Scientist: The target is an OsmC family protein from Eubacteriales: MIISKSKEEKYCTEVSNENTFIISDVTKEKGGSGEYFRPHDLLCAGLASCLNITTRMVLERKKITYENVIVKVDLDRSDEEKTKFIYDIDIIGDISKETKELIINIAKNCPVKNTLSKEIEFAQASR

The starting minibinder is: NRGLIRQAEKIIEEVDPILEQIKQMLEEGSGDLEEFKKLFFDAEVKEGMVLILLYQMEPEDEDEEELLEEYYQKLDDVEERAEKLKEELKKALQ

Modelled complex:
């Protein structure tokens, strides 16, 4: 379960699970510190983390040596009717272009992307 | 967990006809290199999708642990069949 709690600073928000926490906030222009992840950054972080982990999992299954995996995720909300996640998976290592394409085509099926690709419902917990 | 296994089984069943088509093309001497590359690519992507599904499973008892291991073995078997067919293609192209 994820829990968010207000902190003393305006809009400063602690977001935690059973093991750890992060800080979320808004920009200085909106009255926050401007020093932490914004809520939409956290959506992108979830996808970026999942794509990175999945890419490495596939590489390791195939016993392919790699130096690094770098994933970039951006969010385009300019269209009123759809939200677009823009992602880039960069596999760094002595690996052919064809092999990188294969790994990326597998990894783009990561669990978080699959979750985000489904119809989304919101249910308020009853009290 | 049942949903993950059902999805994995469905995808494994989709790989079988792809590998069978490659085998028939090799036996008949039909198809060109681009057709083979596309079929192998499609099979490998499906194999990777199975891996991702099985990785998500969190078995709750011994029966589910055995089921997960069974499907990892099925994935291993499909990957081996595909590798053997790649070797056969390489020999045919010499």
């Amino acid at each position: 379960m994820i829990i968010s709690k207000s902190k003393e600073e305006k809009y400063c928000t602690e977001v935690s699970n059973e093991n750890t926490f992060i800080i979320s906030d808004v920009t200085k222009e909106k009255g926050g510190s401007g020093e932490y992840f914004r809520p939409h950054d956290l959506l992108c972080a979830g996808l970026a983390s999942c794509l990175n982990i999945t890419t490495r999992m596939v590489l390791e299954r195939k016993k392919i040596t790699y130096e690094n995996v770098i994933v970039k995720v951006d969010l385009d909300r300019s269209d009123e009717e759809k939200t677009k996640f823009i992602y880039d998976i960069d596999i760094i290592g002595d690996i052919s272009k064809e092999t990188k394409e294969l790994i990326i085509n597998i990894a783009k099926n990561c669990p978080v992307k699959n979750t985000l690709s489904k119809e989304i419902e919101f249910a308020q917990a009853s009290r | 967990n049942r949903g993950l296994i059902r999805q994995a089984e469905k995808i494994i069943e989709e790989v079988d006809p792809i590998l069978e088509q490659i085998k028939q093309m090799l036996e008949e001497g039909s198809g060109d290199l681009e057709e083979f590359k596309k079929l192998f690519f499609d099979a490998e992507v499906k194999e990777g999708m199975v891996l991702i599904l099985l990785y998500q499973m969190e078995p709750e008892d011994e029966d589910e642990e055995e089921l997960l291991e069974e499907y990892y073995q099925k994935l291993d078997d499909v990957e081996e069949r595909a590798e053997k067919l790649k070797e056969e293609l390489k020999k045919a192209l010499q």

Colleague: All structures and binding outcomes here are predictions, with no measurements behind them.

Scientist: Would F41L be predicted to mature affinity?

Colleague: No, it erodes it. Phe41, on the binder's second helix, rests against the target's Leu102 and Asn105. Leucine only grazes them, so it is probably too small for this surface.

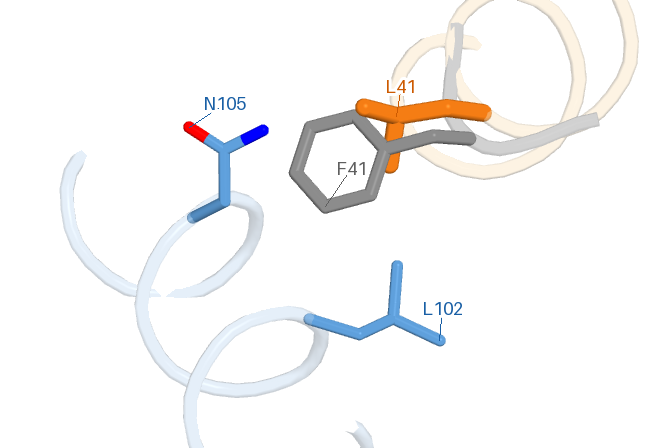
F41L beside Leu102 and Asn105, with the old side chain gray, the new one orange and target residues blue. The close-ups each come from a single predicted structure, whose polar contacts are dashed; the description keeps to bonds found in a majority of the models.

Scientist: In what direction, if any, would F41E with I52L move predicted binding?

Colleague: Downward. Glu41 trades the ring's packing for a negative charge near the target's Glu98, which may repel it. Further along the helix, Ile52 lies against the target's Thr54, Ile106, Asn109 and Pro111, while leucine keeps only Thr54 and Asn109. Either change could contribute.

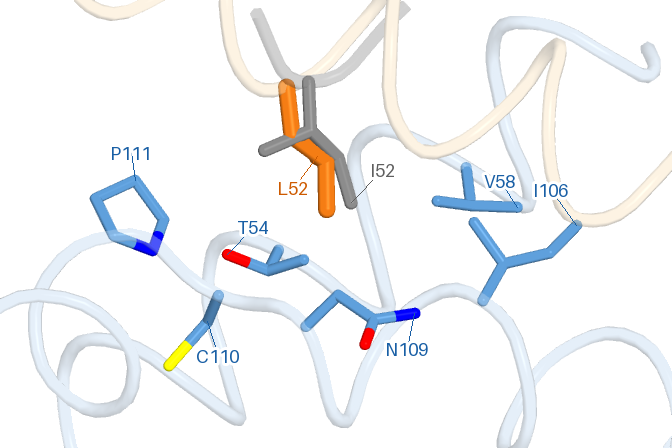
I52L with the target's Thr54, Ile106, Asn109 and Pro111.

Scientist: Is the V45A mutant modelled as stronger or weaker?

Colleague: Weaker. Valine and alanine both just brush the target's Leu102, Asn105 and Ile106, but the binder's Met49 loses its packing on the target's Asn109. Val45 may help position that neighbor, one turn away.

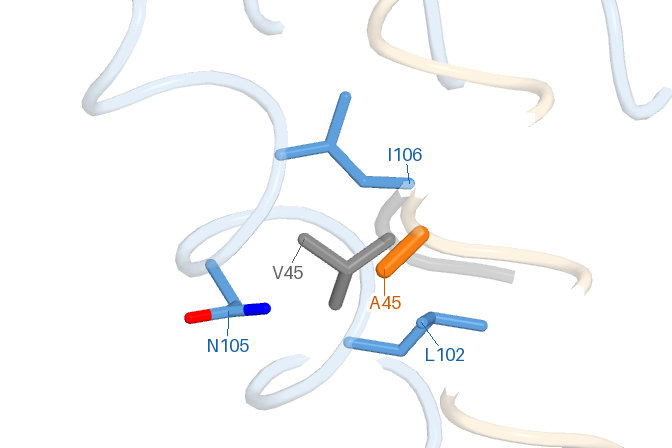
V45A with the target's Leu102, Asn105 and Ile106.

Scientist: Is predicted binding lost with F41M and V45E?

Colleague: Yes, it declines. Glu45 gains a hydrogen bond to the target's Asn105, but Met41 makes no lasting contact. The new bond apparently cannot offset the pair's costs.

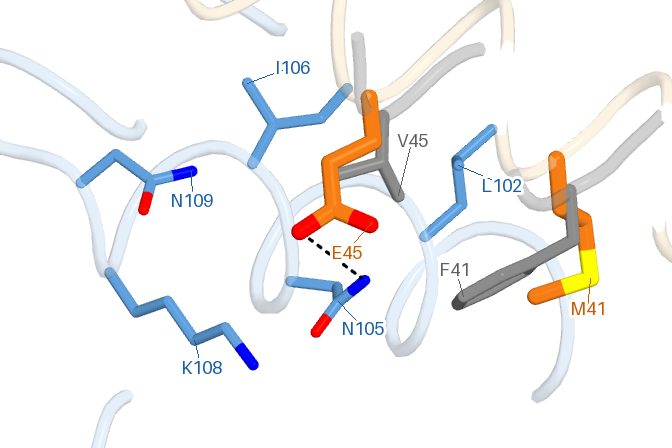
V45E and F41M near the target's Leu102, Asn105 and Ile106.

Scientist: Would F41D with E79F count as affinity-maturing?

Colleague: No, predicted affinity falls. Short, charged Asp41 hardly reaches the target's Leu102. On the binder's third helix, Glu79 forms a salt bridge with the target's Arg61, which uncharged phenylalanine gives up without finding another partner.

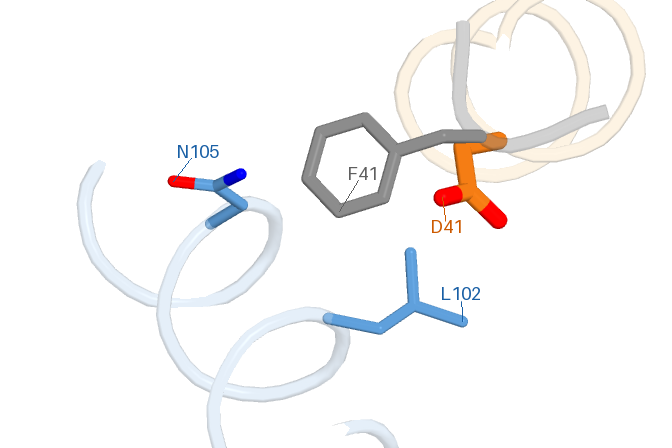
F41D beside the target's Leu102 and Asn105.

Scientist: Which way, if any, does L51F move computed binding?

Colleague: Upward. Leu51, on the second helix, packs against the target's Arg61. Phenylalanine keeps that and also reaches Met57 and Val58, so its broad ring probably covers more nonpolar surface. This mutant becomes the current lead.

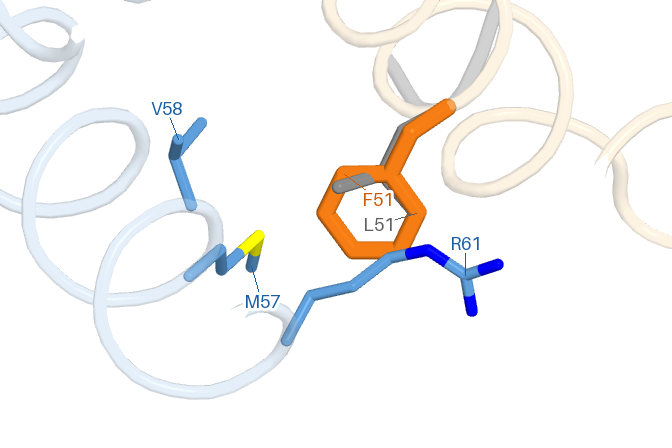
L51F with the target's Met57, Val58 and Arg61.

Scientist: Is G48T with L75Y predicted to bind more strongly or more weakly?

Colleague: Much more weakly, and no reliable binding arrangement emerges. In the current lead, Gly48 skims the target's Ile106 and Leu75 leans on its Arg61. Both replacements add bulk, so crowding is plausible, but their effects cannot be separated.

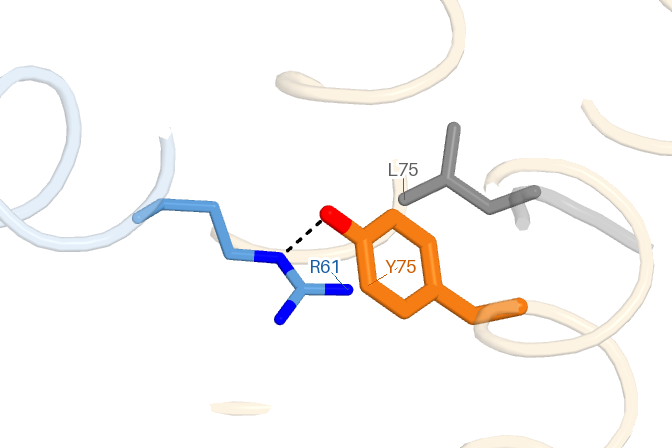
L75Y beside the target's Arg61.

Scientist: Is modelled binding lost with V45A, F51L, I52V and E79N?

Colleague: Yes, it drops steeply, and the binder's placement is uncertain. This shrinks Val45, which now packs on the target's Asn105, undoes the Phe51 gain, shortens Ile52 and removes the charge that pairs Glu79 with the target's Arg61. The costs may accumulate.

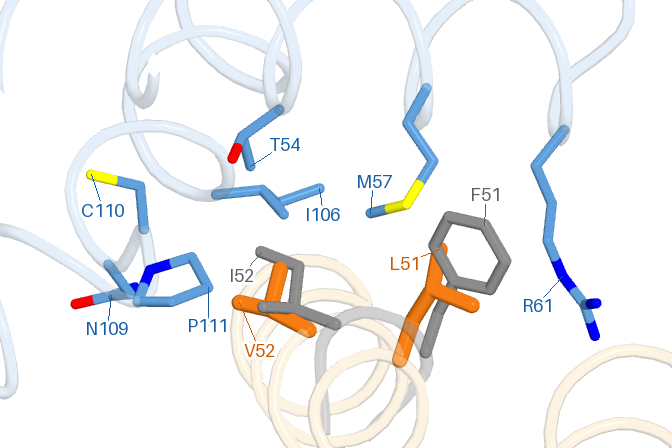
I52V and F51L near the target's Thr54, Met57, Arg61 and Ile106.

Scientist: Would F51K with I52Y be expected to mature affinity?

Colleague: No, it erodes it severely, leaving no trustworthy model of the complex. Lysine would put a positive charge near the target's Arg61, and tyrosine may be too large for the space Ile52 fills. Both explanations are inferences.

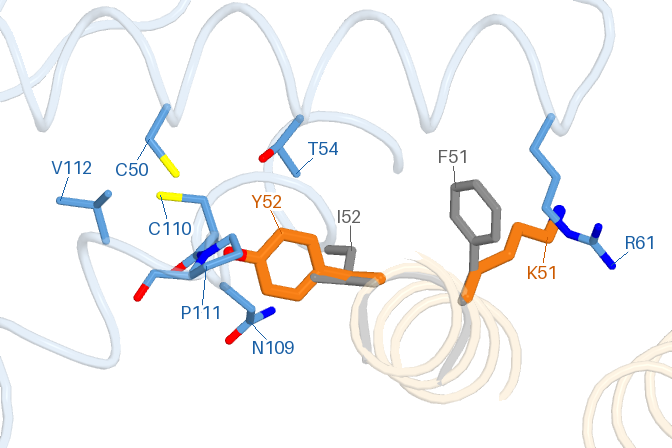
I52Y and F51K laid onto the earlier design's pose, near the target's Thr54, Arg61, Asn109 and Pro111.

Scientist: Where do F51E, I52Q, D76P and E79L take predicted binding?

Colleague: Far downward. The binder shifts position. Glu51 forms a salt bridge and Gln52 a hydrogen bond with the target's Arg61, but the bridges from Asp76 and Glu79 to that arginine vanish. Position 51 also lets go of Met57 and Val58, and position 52 of Ile106, Asn109 and Pro111. Proline may disturb the third helix too.

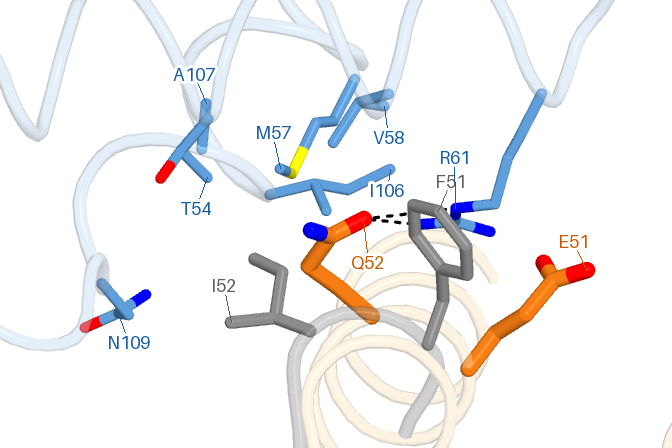
I52Q and F51E with the target's Thr54, Met57, Val58 and Arg61.

Scientist: Stronger or weaker for F51N with E79Q?

Colleague: Far weaker, by prediction. Asn51 packs only on the target's Arg61, leaving Met57 and Val58. Gln79 resembles glutamate in shape but lacks its charge, and the salt bridge fades to a glancing contact. The binder's Ile52 also loses the target's Asn109.

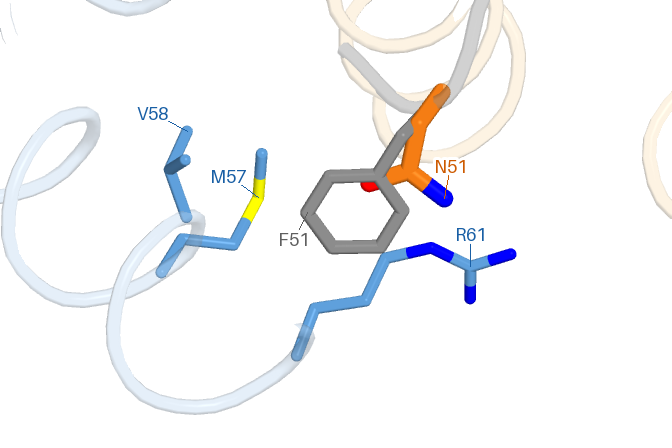
F51N with the target's Met57, Val58 and Arg61.

Scientist: Is predicted binding lost with F41K?

Colleague: Yes, it declines. In the current lead, Phe41 covers the target's Glu101, Leu102 and Asn105. Lysine holds none of them, despite the acidic residues nearby, though the binder's Glu44 gains packing on the target's Lys62. The ring's shape seems more useful here than a complementary charge.

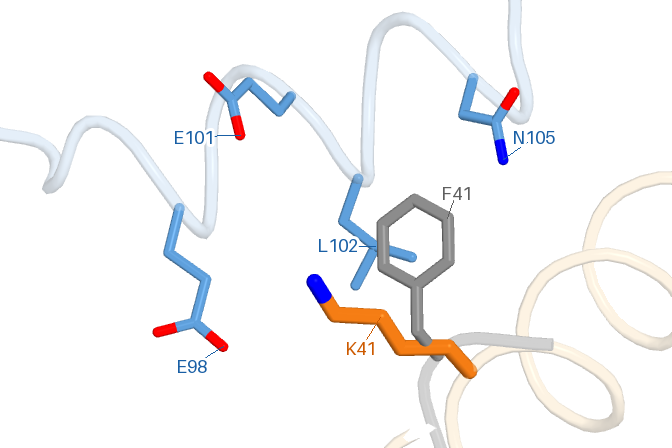
F41K near the target's Glu98, Glu101, Leu102 and Asn105.

Scientist: Would I52V with Y55N be an affinity-maturing change?

Colleague: No, predicted affinity stays about flat. Val52 retains only the target's Thr54, and Asn55 just grazes Met57, where tyrosine packs. The contacts don't explain why these losses are tolerated. The current lead stays.

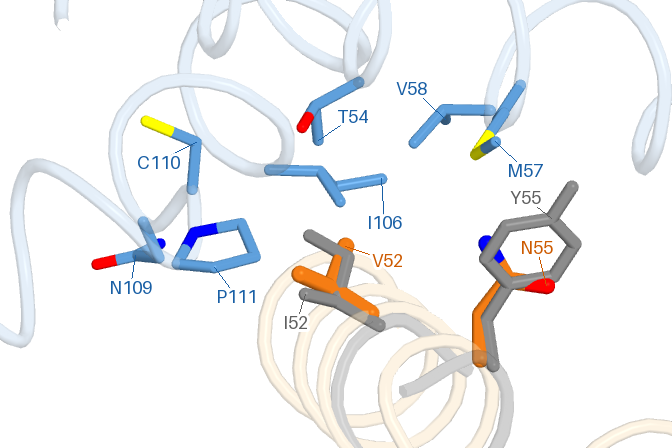
I52V and Y55N near the target's Thr54, Met57, Ile106 and Pro111.

Scientist: In what direction, if any, would E44D with L75F move modelled binding?

Colleague: Downward. Position 44 still meets the target's Leu102, and position 75 its Arg61. However, the binder's Phe51 loses Val58 and its Ile52 loses Asn109, suggesting that the pair subtly unsettles the central packing.

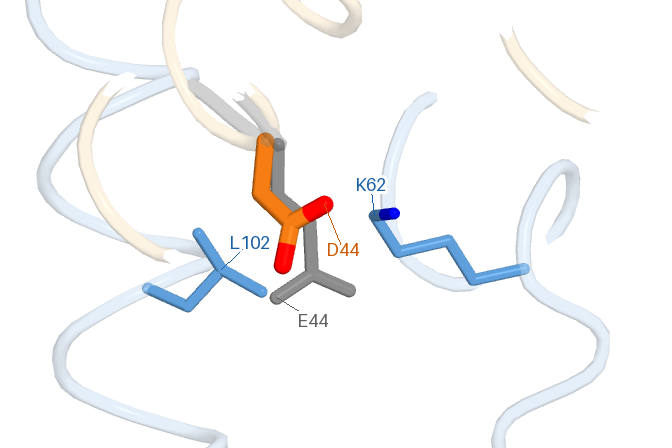
E44D with the target's Lys62 and Leu102.

Scientist: Is the mutant with G3H, Y55V, Q56D and Y72W computed to be stronger or weaker?

Colleague: Stronger. Val55 and Asp56 keep their predecessors' packing on the target's Met57 and Pro111, respectively. Trp72, like tyrosine, only skims Arg61, and His3, on the first helix, adds a faint contact with the target's Lys118. So little changes that no substitution can take the credit. All four carry into the current lead.

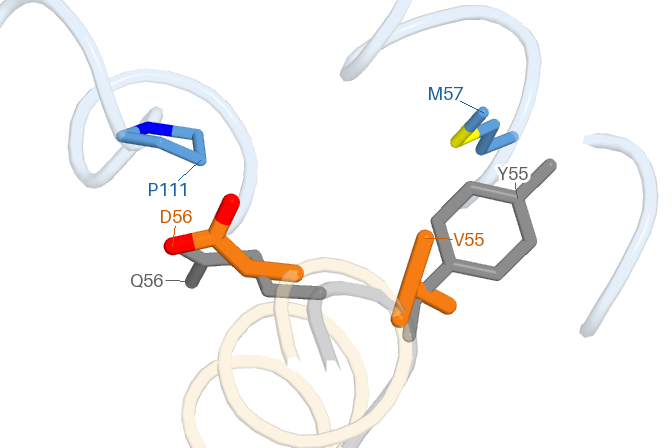
Y55V and Q56D with the target's Met57 and Pro111.

Scientist: Is predicted binding lost with I11L, E34A, E66G and E80A?

Colleague: No, it is essentially preserved. These positions, spread over the binder's three helices, make no persistent target contact before or after, which probably explains the indifference. They are not carried forward.

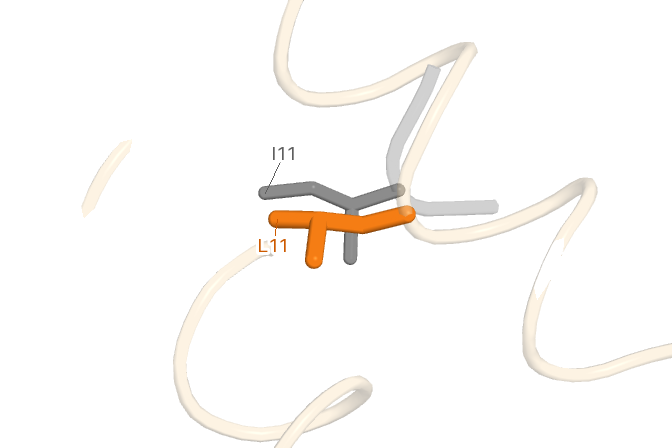
I11L, with no target residue close enough to be drawn.

Scientist: Would F41Y, E44D, G48I and E79D be expected to mature affinity?

Colleague: No, they erode it badly, and no dependable arrangement is found. Three are conservative, though they alter residues meeting the target's Leu102 and Arg61. Isoleucine adds considerable bulk where Gly48 passes Ile106. A clash there would fit the G48T mutant too, but neither isolates that position.

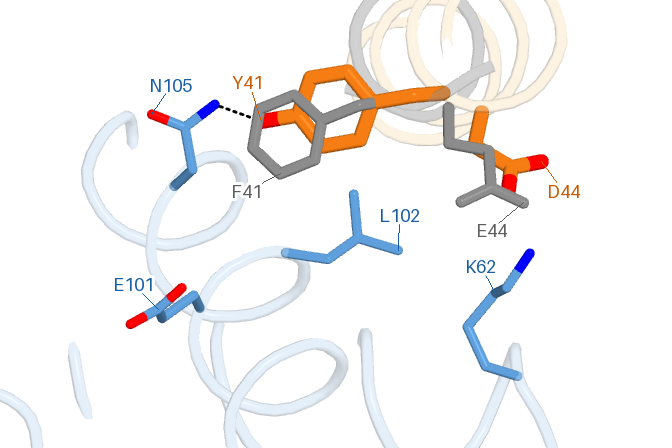
F41Y and E44D near the target's Lys62, Glu101, Leu102 and Asn105.

Scientist: Which way, if any, do M49I and A82T move predicted binding?

Colleague: Upward. Ile49 packs on the target's Asn109 as methionine does, and position 82, on the third helix, stays out of steady contact. A less flexible side chain at 49 might help, but the contacts don't account for the gain. Both substitutions enter the current lead.

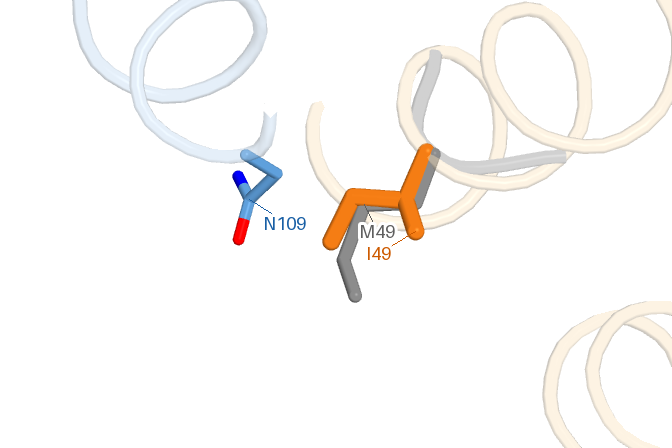
M49I beside the target's Asn109.

Scientist: Which design is best overall?

Colleague: That one, combining G3H, M49I, L51F, Y55V, Q56D, Y72W and A82T. It is predicted to bind far better than the start, with a confidently modelled interface. Its sequence is: NRHLIRQAEKIIEEVDPILEQIKQMLEEGSGDLEEFKKLFFDAEVKEGIVFILLVDMEPEDEDEEELLEEYWQKLDDVEERTEKLKEELKKALQ

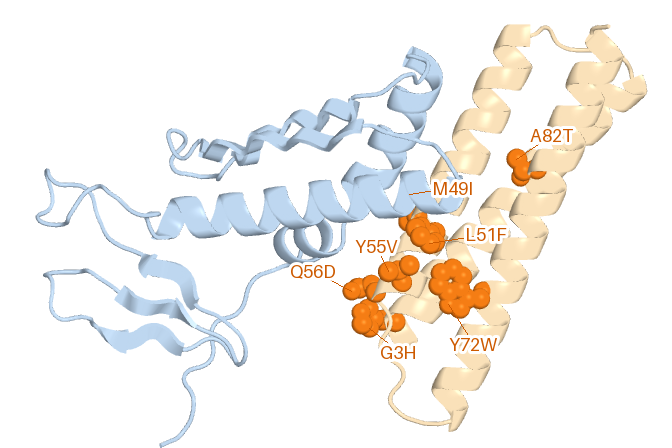
The whole final complex, with the target pale blue, the binder pale orange and side chains that differ from the start as orange spheres.

Scientist: What does this target want from a binder?

Colleague: The predictions favor a largely nonpolar face on the second helix, supported by acidic residues on the third. Phenylalanine at 51, the only gain traced to a single substitution, spans the target's Met57, Val58 and Arg61. Phenylalanine at 41 covers Glu101, Leu102 and Asn105, and every mutant replacing it fares worse. Isoleucine suits 52, against Thr54, Ile106, Asn109 and Pro111, although valine is tolerated alongside Y55N. Valine is preferred to alanine at 45, and isoleucine fits at 49. Positions 55 and 56 accept smaller side chains against Met57 and Pro111.

Around that face, the favored design pairs the binder's Asp76 and Glu79 with the target's Arg61, and its Glu44 with Lys62. The predictions discourage replacing Phe41 with leucine or lysine. On evidence from combined substitutions, they also discourage polar residues at 51, extra bulk at 48 or 75, and giving up the salt bridges to Arg61.